Researcher: A binder at this site has to cover exposed hydrophobic side chains while satisfying the hydroxyls and backbone groups between them. The target is a DNA repair protein, methylated-DNA--protein-cysteine methyltransferase from Thermoprotei.

Target sequence: MDEEILYDVLEFIPMGYVTTYKALGKFLGINQRKVAYLLKNNKNPIIVPCHRVVMSNGELGGYTPYGKNFKKSLLESEGVKIVNGKVDKKCIIEDLSLLEKFY

Starting nanobody: QLQLVESGGGLVQPGGSLRLSCEASGFTVSDNTNGWYRQAPGKQRELVAFILDDGRTIWADSVKGRFTISRDNAKNTVYLQMNSLRPEDTAIYYCATLRKPPEPGERGDKYWGKGTPVTVSS

Modeller: The structures and binding changes are all computed from predicted interfaces, not measured. Numbering runs sequentially along each chain, without an antibody scheme.

Researcher: Is the nanobody's K100N variant likely to gain or lose affinity?

Modeller: Likely to lose it. Lys100 in CDR3 lies against the target's Ser77 and Glu78. Asparagine may be too short to reach them, though the variant has no reliable pose to confirm that.

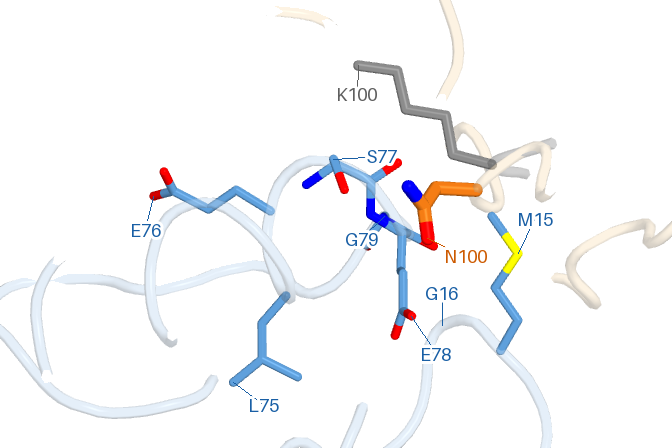
K100N overlaid on the earlier pose near target Ser77 and Glu78, with the old side chain gray, the new one orange and target residues blue. Here and below, any dashes link polar atoms that lie close in one sampled model; some don't hold up in repeat predictions, and the text doesn't count them.

Researcher: What verdict would you give D54E/R99P/P101D?

Modeller: Unfavourable; predicted binding goes down. In the baseline, CDR2's Asp54 hydrogen-bonds to target Ser73, while CDR3's Arg99 grazes target Met15 and Pro101 rests on target Gly79. Relocating a proline could reshape CDR3, but the new pose is uncertain and no edit is isolated.

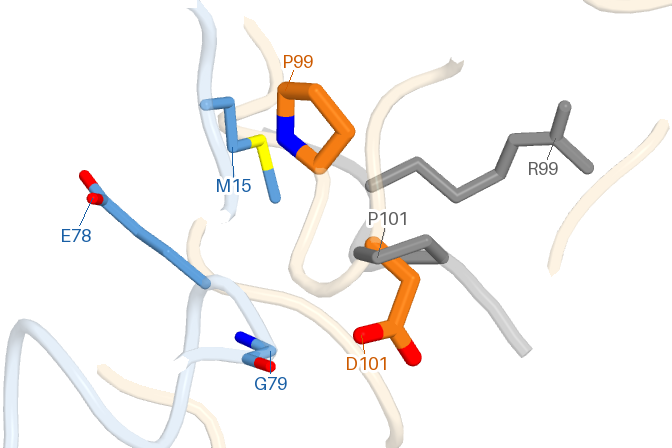
P101D and R99P on the earlier pose, near target Met15, Glu78 and Gly79.

Researcher: If F50L/L52V/P101G were made, would binding suffer?

Modeller: Yes, it is expected to. In CDR2, Phe50 covers target Ile46, and Leu52 meets Phe70, Ser73 and Leu74 on a target helix. Smaller side chains may underfill that patch, and glycine may loosen CDR3, but no dependable pose emerges.

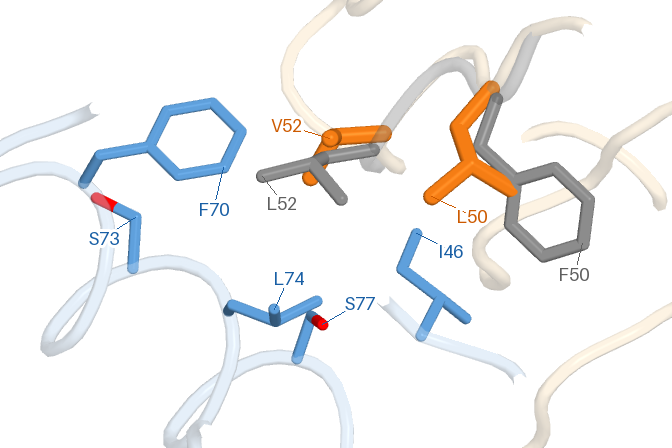
L52V and F50L on the earlier pose, with target Ile46, Phe70 and Leu74.

Researcher: Would T57P gain or lose affinity?

Modeller: It is predicted to lose. Thr57 in CDR2 only brushes target Phe70, so contacts do not explain why the variant cannot be placed confidently.

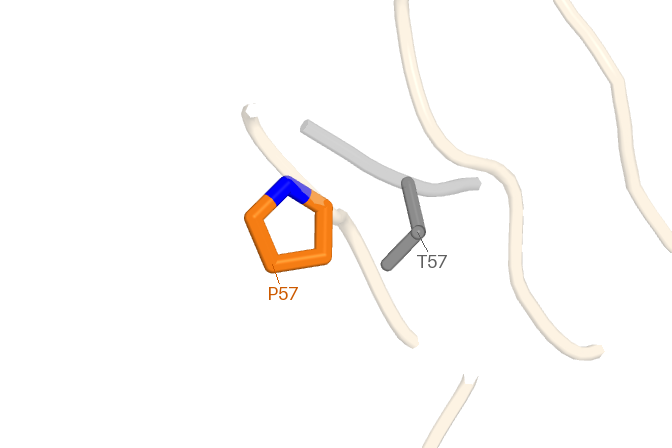
T57P, with no target residue close enough to draw.

Researcher: Your verdict on L52Y?

Modeller: Unfavourable; modelled binding falls. Leucine fits against target Phe70, Ser73 and Leu74, where a tyrosine ring is plausibly too bulky. Its pose is unresolved, and the starting design remains the baseline.

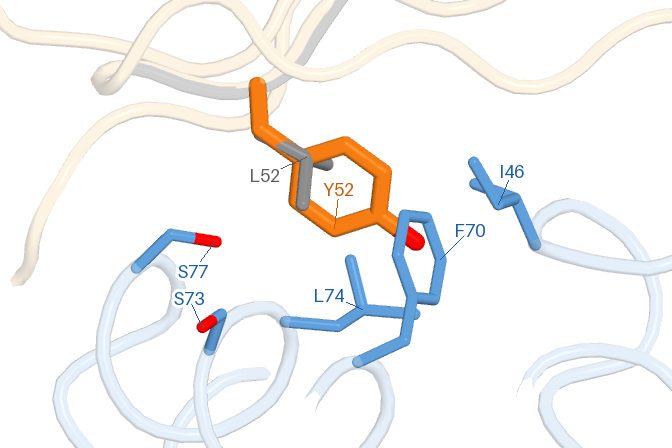
L52Y on the earlier pose, facing target Phe70, Ser73 and Leu74.

Researcher: Would binding suffer with L52I/T57P/L98V?

Modeller: No, it is predicted to improve, and this becomes the baseline. Ile52 keeps leucine's three helix contacts, and Pro57 still just skims target Phe70. In CDR3, Val98 trades packing on target Met15 for light touches on Met15, Ile46 and Ile47. Binder Phe50 also picks up target Ile47, and binder Arg107 reaches target Phe12. T57P fares worse alone, so its companions apparently offset or accommodate it.

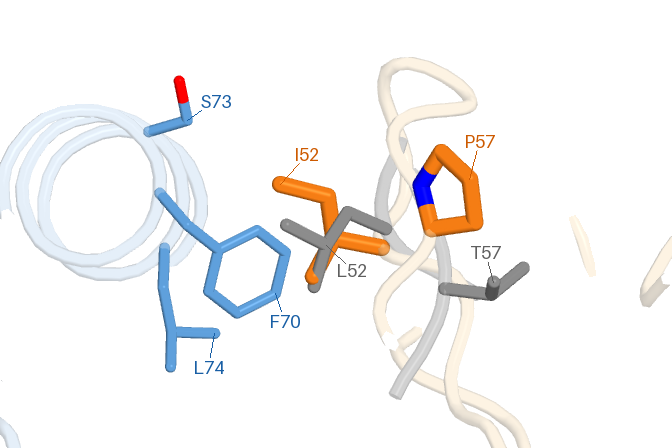
L52I and T57P beside target Phe70, Ser73 and Leu74.

Researcher: From there, is I58Y likely to gain or lose affinity?

Modeller: Likely to lose a great deal. Ile58 in CDR2 nestles among target Ile46, Tyr66 and Phe70. That hydrophobic cluster may lack room for another ring, and the variant finds no convincing pose.

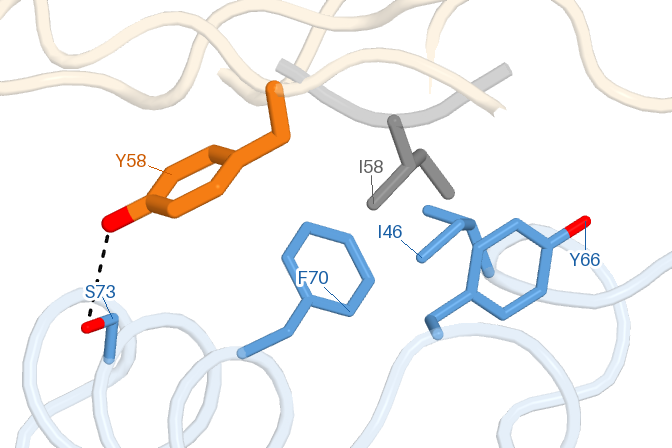
I58Y among target Ile46, Tyr66 and Phe70.

Researcher: How would you judge D53E?

Modeller: Neutral; predicted binding is flat. Asp53 in CDR2 leans on target Ser77, whereas the longer glutamate hardly meets it. That contact seems to matter little, and the edit is not kept.

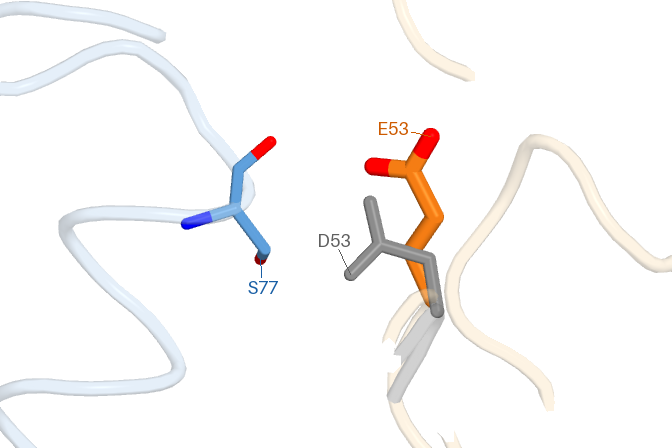
D53E beside target Ser77.

Researcher: Would D54N/R56Y/V98I hurt binding?

Modeller: No, computed binding improves, and all three carry forward. In CDR2, Arg56 hydrogen-bonds to target Ser73 and the Asn69 backbone; Tyr56 instead lies across Asn69, Phe70 and Ser73, a surface that may suit a flat ring. Ile98, one carbon larger than valine, firms up the contacts with target Met15, Ile46 and Ile47. Position 54 only grazes target Ser73, before and after.

Binder Gly105 and Glu106 also gain backbone hydrogen bonds to target Met15, while binder Asp53 loses its packing on target Ser77. Fuller packing is a plausible cause, but no single edit can take the credit.

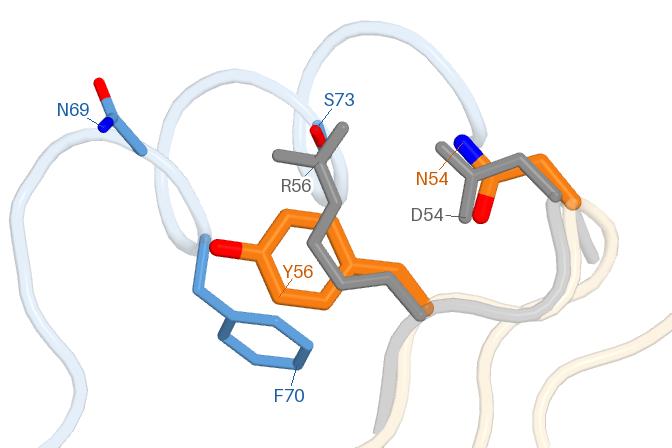
R56Y and D54N with target Asn69, Phe70 and Ser73.

Researcher: Does I58V stand to gain or lose affinity?

Modeller: To lose, by the prediction. Valine retains target Tyr66 and Phe70 but no longer reaches Ile46. The binder's framework Leu47 picks up that residue, apparently without making up the loss, and Gly105 loses its bond to target Met15.

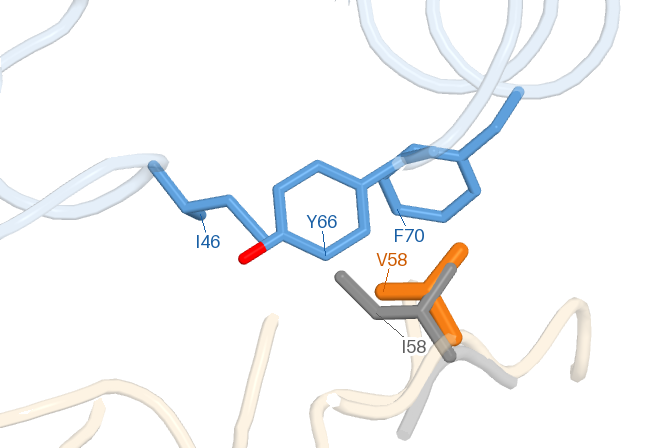
I58V with target Ile46, Tyr66 and Phe70.

Researcher: What is the verdict on I52W/I98L/E106I?

Modeller: Strongly unfavourable; predicted binding drops sharply. The baseline's Ile52 and Ile98 cover the patches around target Phe70 and Ile47, and Glu106 bonds to target Met15 through its backbone. Tryptophan may crowd the helix, as suspected for tyrosine at 52, but three edits and no trustworthy pose leave that open.

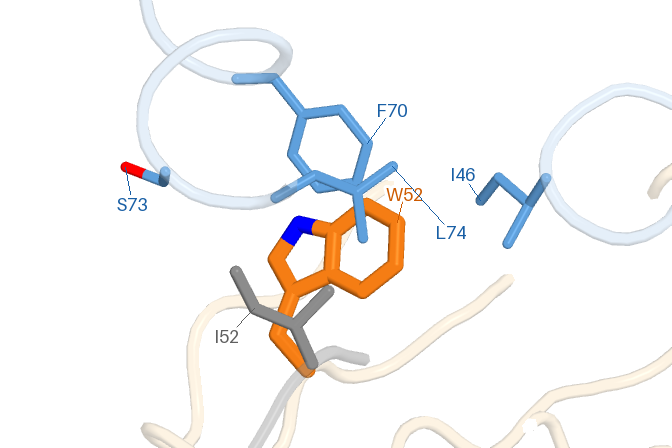
I52W on the earlier pose, facing target Phe70, Ser73 and Leu74.

Researcher: If R99N/G108T/K110D were made, would binding suffer?

Modeller: Yes, severely, in the prediction. In CDR3, Arg99 and Gly108 merely brush target Met15, but Lys110 forms a salt bridge with target Glu11, lies against target Ile47 and hydrogen-bonds to its backbone. Aspartate would put like charges together. That is a reasonable suspect, although the variant's placement is unclear and the other edits may contribute.

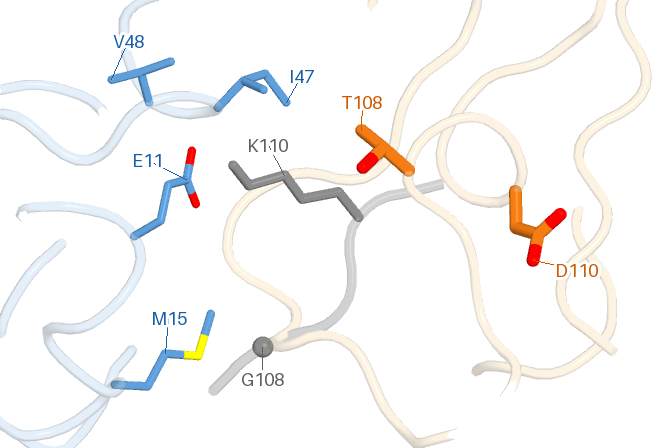
K110D and G108T on the earlier pose, near target Glu11, Met15 and Ile47.

Researcher: Is T33N likely to gain or lose affinity?

Modeller: Likely to gain substantially, making it the new baseline. Thr33 in CDR1 hydrogen-bonds to target Ser77 in the starting design, but by this round it only skims target Ile46 and Leu74. Asparagine makes the Ser77 bond again, presumably because its amide reaches farther.

The binder's framework gains hydrogen bonds too: Tyr37 to the target's Ile47 backbone, the Arg45 backbone to target Asn44, and the Leu47 backbone to that of target Lys43. Binder Phe50 and Ile98 give up packing on target Ile47 and Met15, respectively, which suggests that the whole nanobody settles differently.

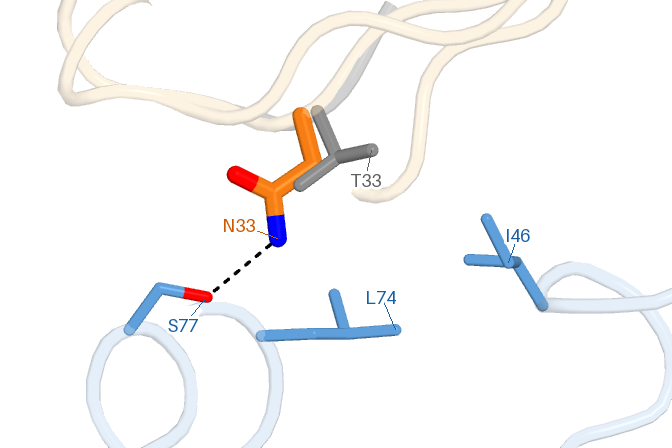
T33N with target Ile46, Leu74 and Ser77.

Researcher: How do you rate I58Y on this baseline?

Modeller: Very unfavourable; modelled binding falls steeply. Tyrosine keeps the contacts with target Tyr66 and Phe70, and binder Phe50 gains one with Phe70. However, binder Tyr37 and Arg45 lose their new hydrogen bonds, and Leu47 leaves target Tyr66. The larger ring may lever the framework away.

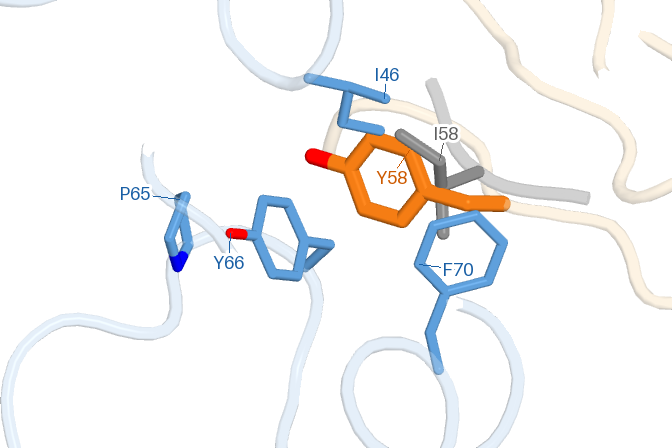
I58Y near target Pro65, Tyr66 and Phe70.

Researcher: Would binding suffer under D53K/I98F/K110F?

Modeller: Yes, a large loss is expected. Lys53 makes fuller contact with target Ser77, and Phe98 still covers target Ile46 and Ile47. Phe110 stays against Ile47 but cannot form lysine's hydrogen bond there or its salt bridge to target Glu11. Binder Tyr37 and Gln44 also lose contacts. Both rounds that replace Lys110 go badly, which hints at its importance without isolating it.

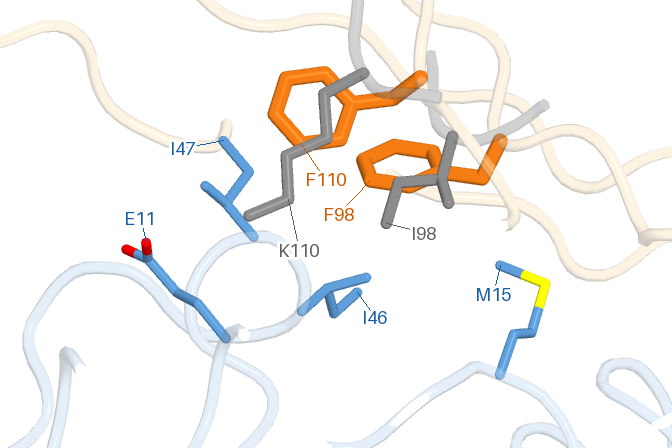
I98F and K110F with target Glu11, Met15, Ile46 and Ile47.

Researcher: Should F50N gain or lose affinity?

Modeller: It is predicted to lose. Asn50 still meets target Ile46, but a small polar amide is probably a poorer partner for isoleucine than a phenyl ring. Binder Asn33 also loses its bond to target Ser77.

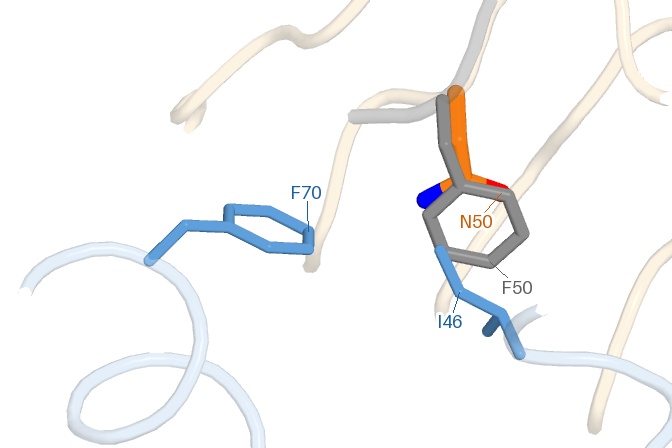
F50N beside target Ile46 and Phe70.

Researcher: And your verdict on N33S/I52L/G105S?

Modeller: Unfavourable; computed binding declines. The shorter Ser33 loses target Ser77 and finds no stable partner, while Leu52 keeps the helix contacts. Ser105 exchanges glycine's backbone bond to target Met15 for a faint touch on Pro14, and binder Tyr37 loses its bond to target Ile47. The missing hydrogen bonds are the likeliest explanation.

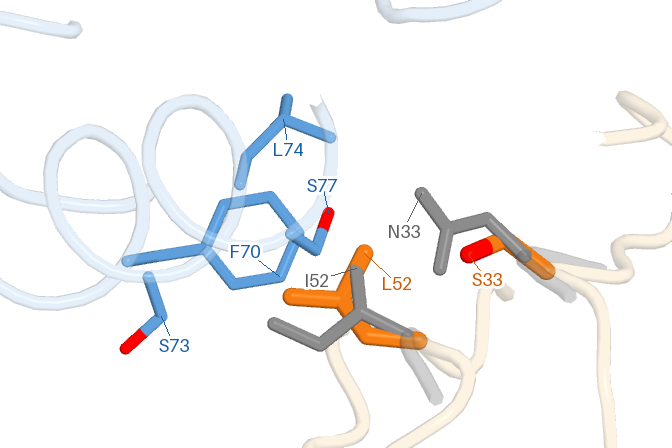
I52L and N33S with target Phe70, Ser73, Leu74 and Ser77.

Researcher: Would E106I alone harm binding?

Modeller: No, it is expected to hold steady, and the baseline stays. Glu106's backbone bond to target Met15 gives way to a glancing contact, so that bond appears dispensable. This also points toward the other edits in I52W/I98L/E106I as the trouble, though the baseline differs.

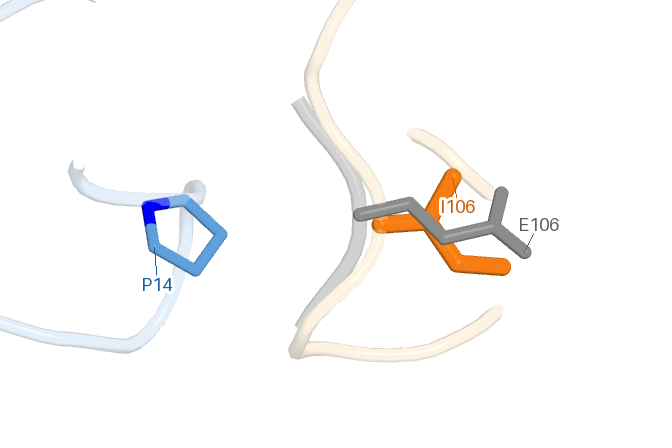
E106I near target Pro14.

Researcher: Which design ranks best overall?

Modeller: The one carrying T33N/L52I/D54N/R56Y/T57P/L98I relative to the start. Its predicted binding is far better, and its interface is modelled with confidence.

Final sequence: QLQLVESGGGLVQPGGSLRLSCEASGFTVSDNNNGWYRQAPGKQRELVAFIIDNGYPIWADSVKGRFTISRDNAKNTVYLQMNSLRPEDTAIYYCATIRKPPEPGERGDKYWGKGTPVTVSS

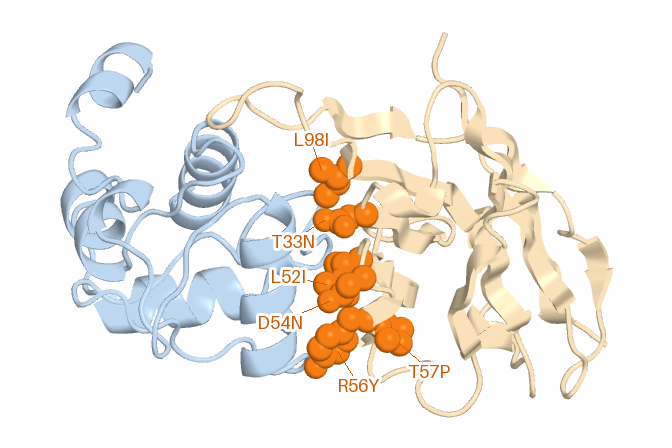
The final complex, with the target pale blue, the binder pale orange and side chains that differ from the start as orange spheres.

Researcher: So what does this target want from a binder?

Modeller: The predictions favour medium-sized hydrophobic side chains at the centre: binder Ile52 on target Phe70 and Leu74, Ile58 on target Tyr66 and Phe70, and Ile98 on target Ile46 and Ile47. Rings suit binder Phe50, over target Ile46, and Tyr56, along the helix. The choices at 52, 56 and 98 rest on combined edits.

Around that core, they favour binder Asn33 reaching target Ser77, a long Lys100 beside that serine, and probably a positive Lys110 facing target Glu11. The framework's Tyr37, Arg45 and Leu47 hydrogen-bond to the target loop from Lys43 to Ile47, while binder positions 53 and 106 tolerate some change.

They disfavour large aromatics at binder positions 52 and 58, valine at 58, a small polar residue at 50 or 100, and combinations that remove Lys110 or disturb the framework's hydrogen bonds.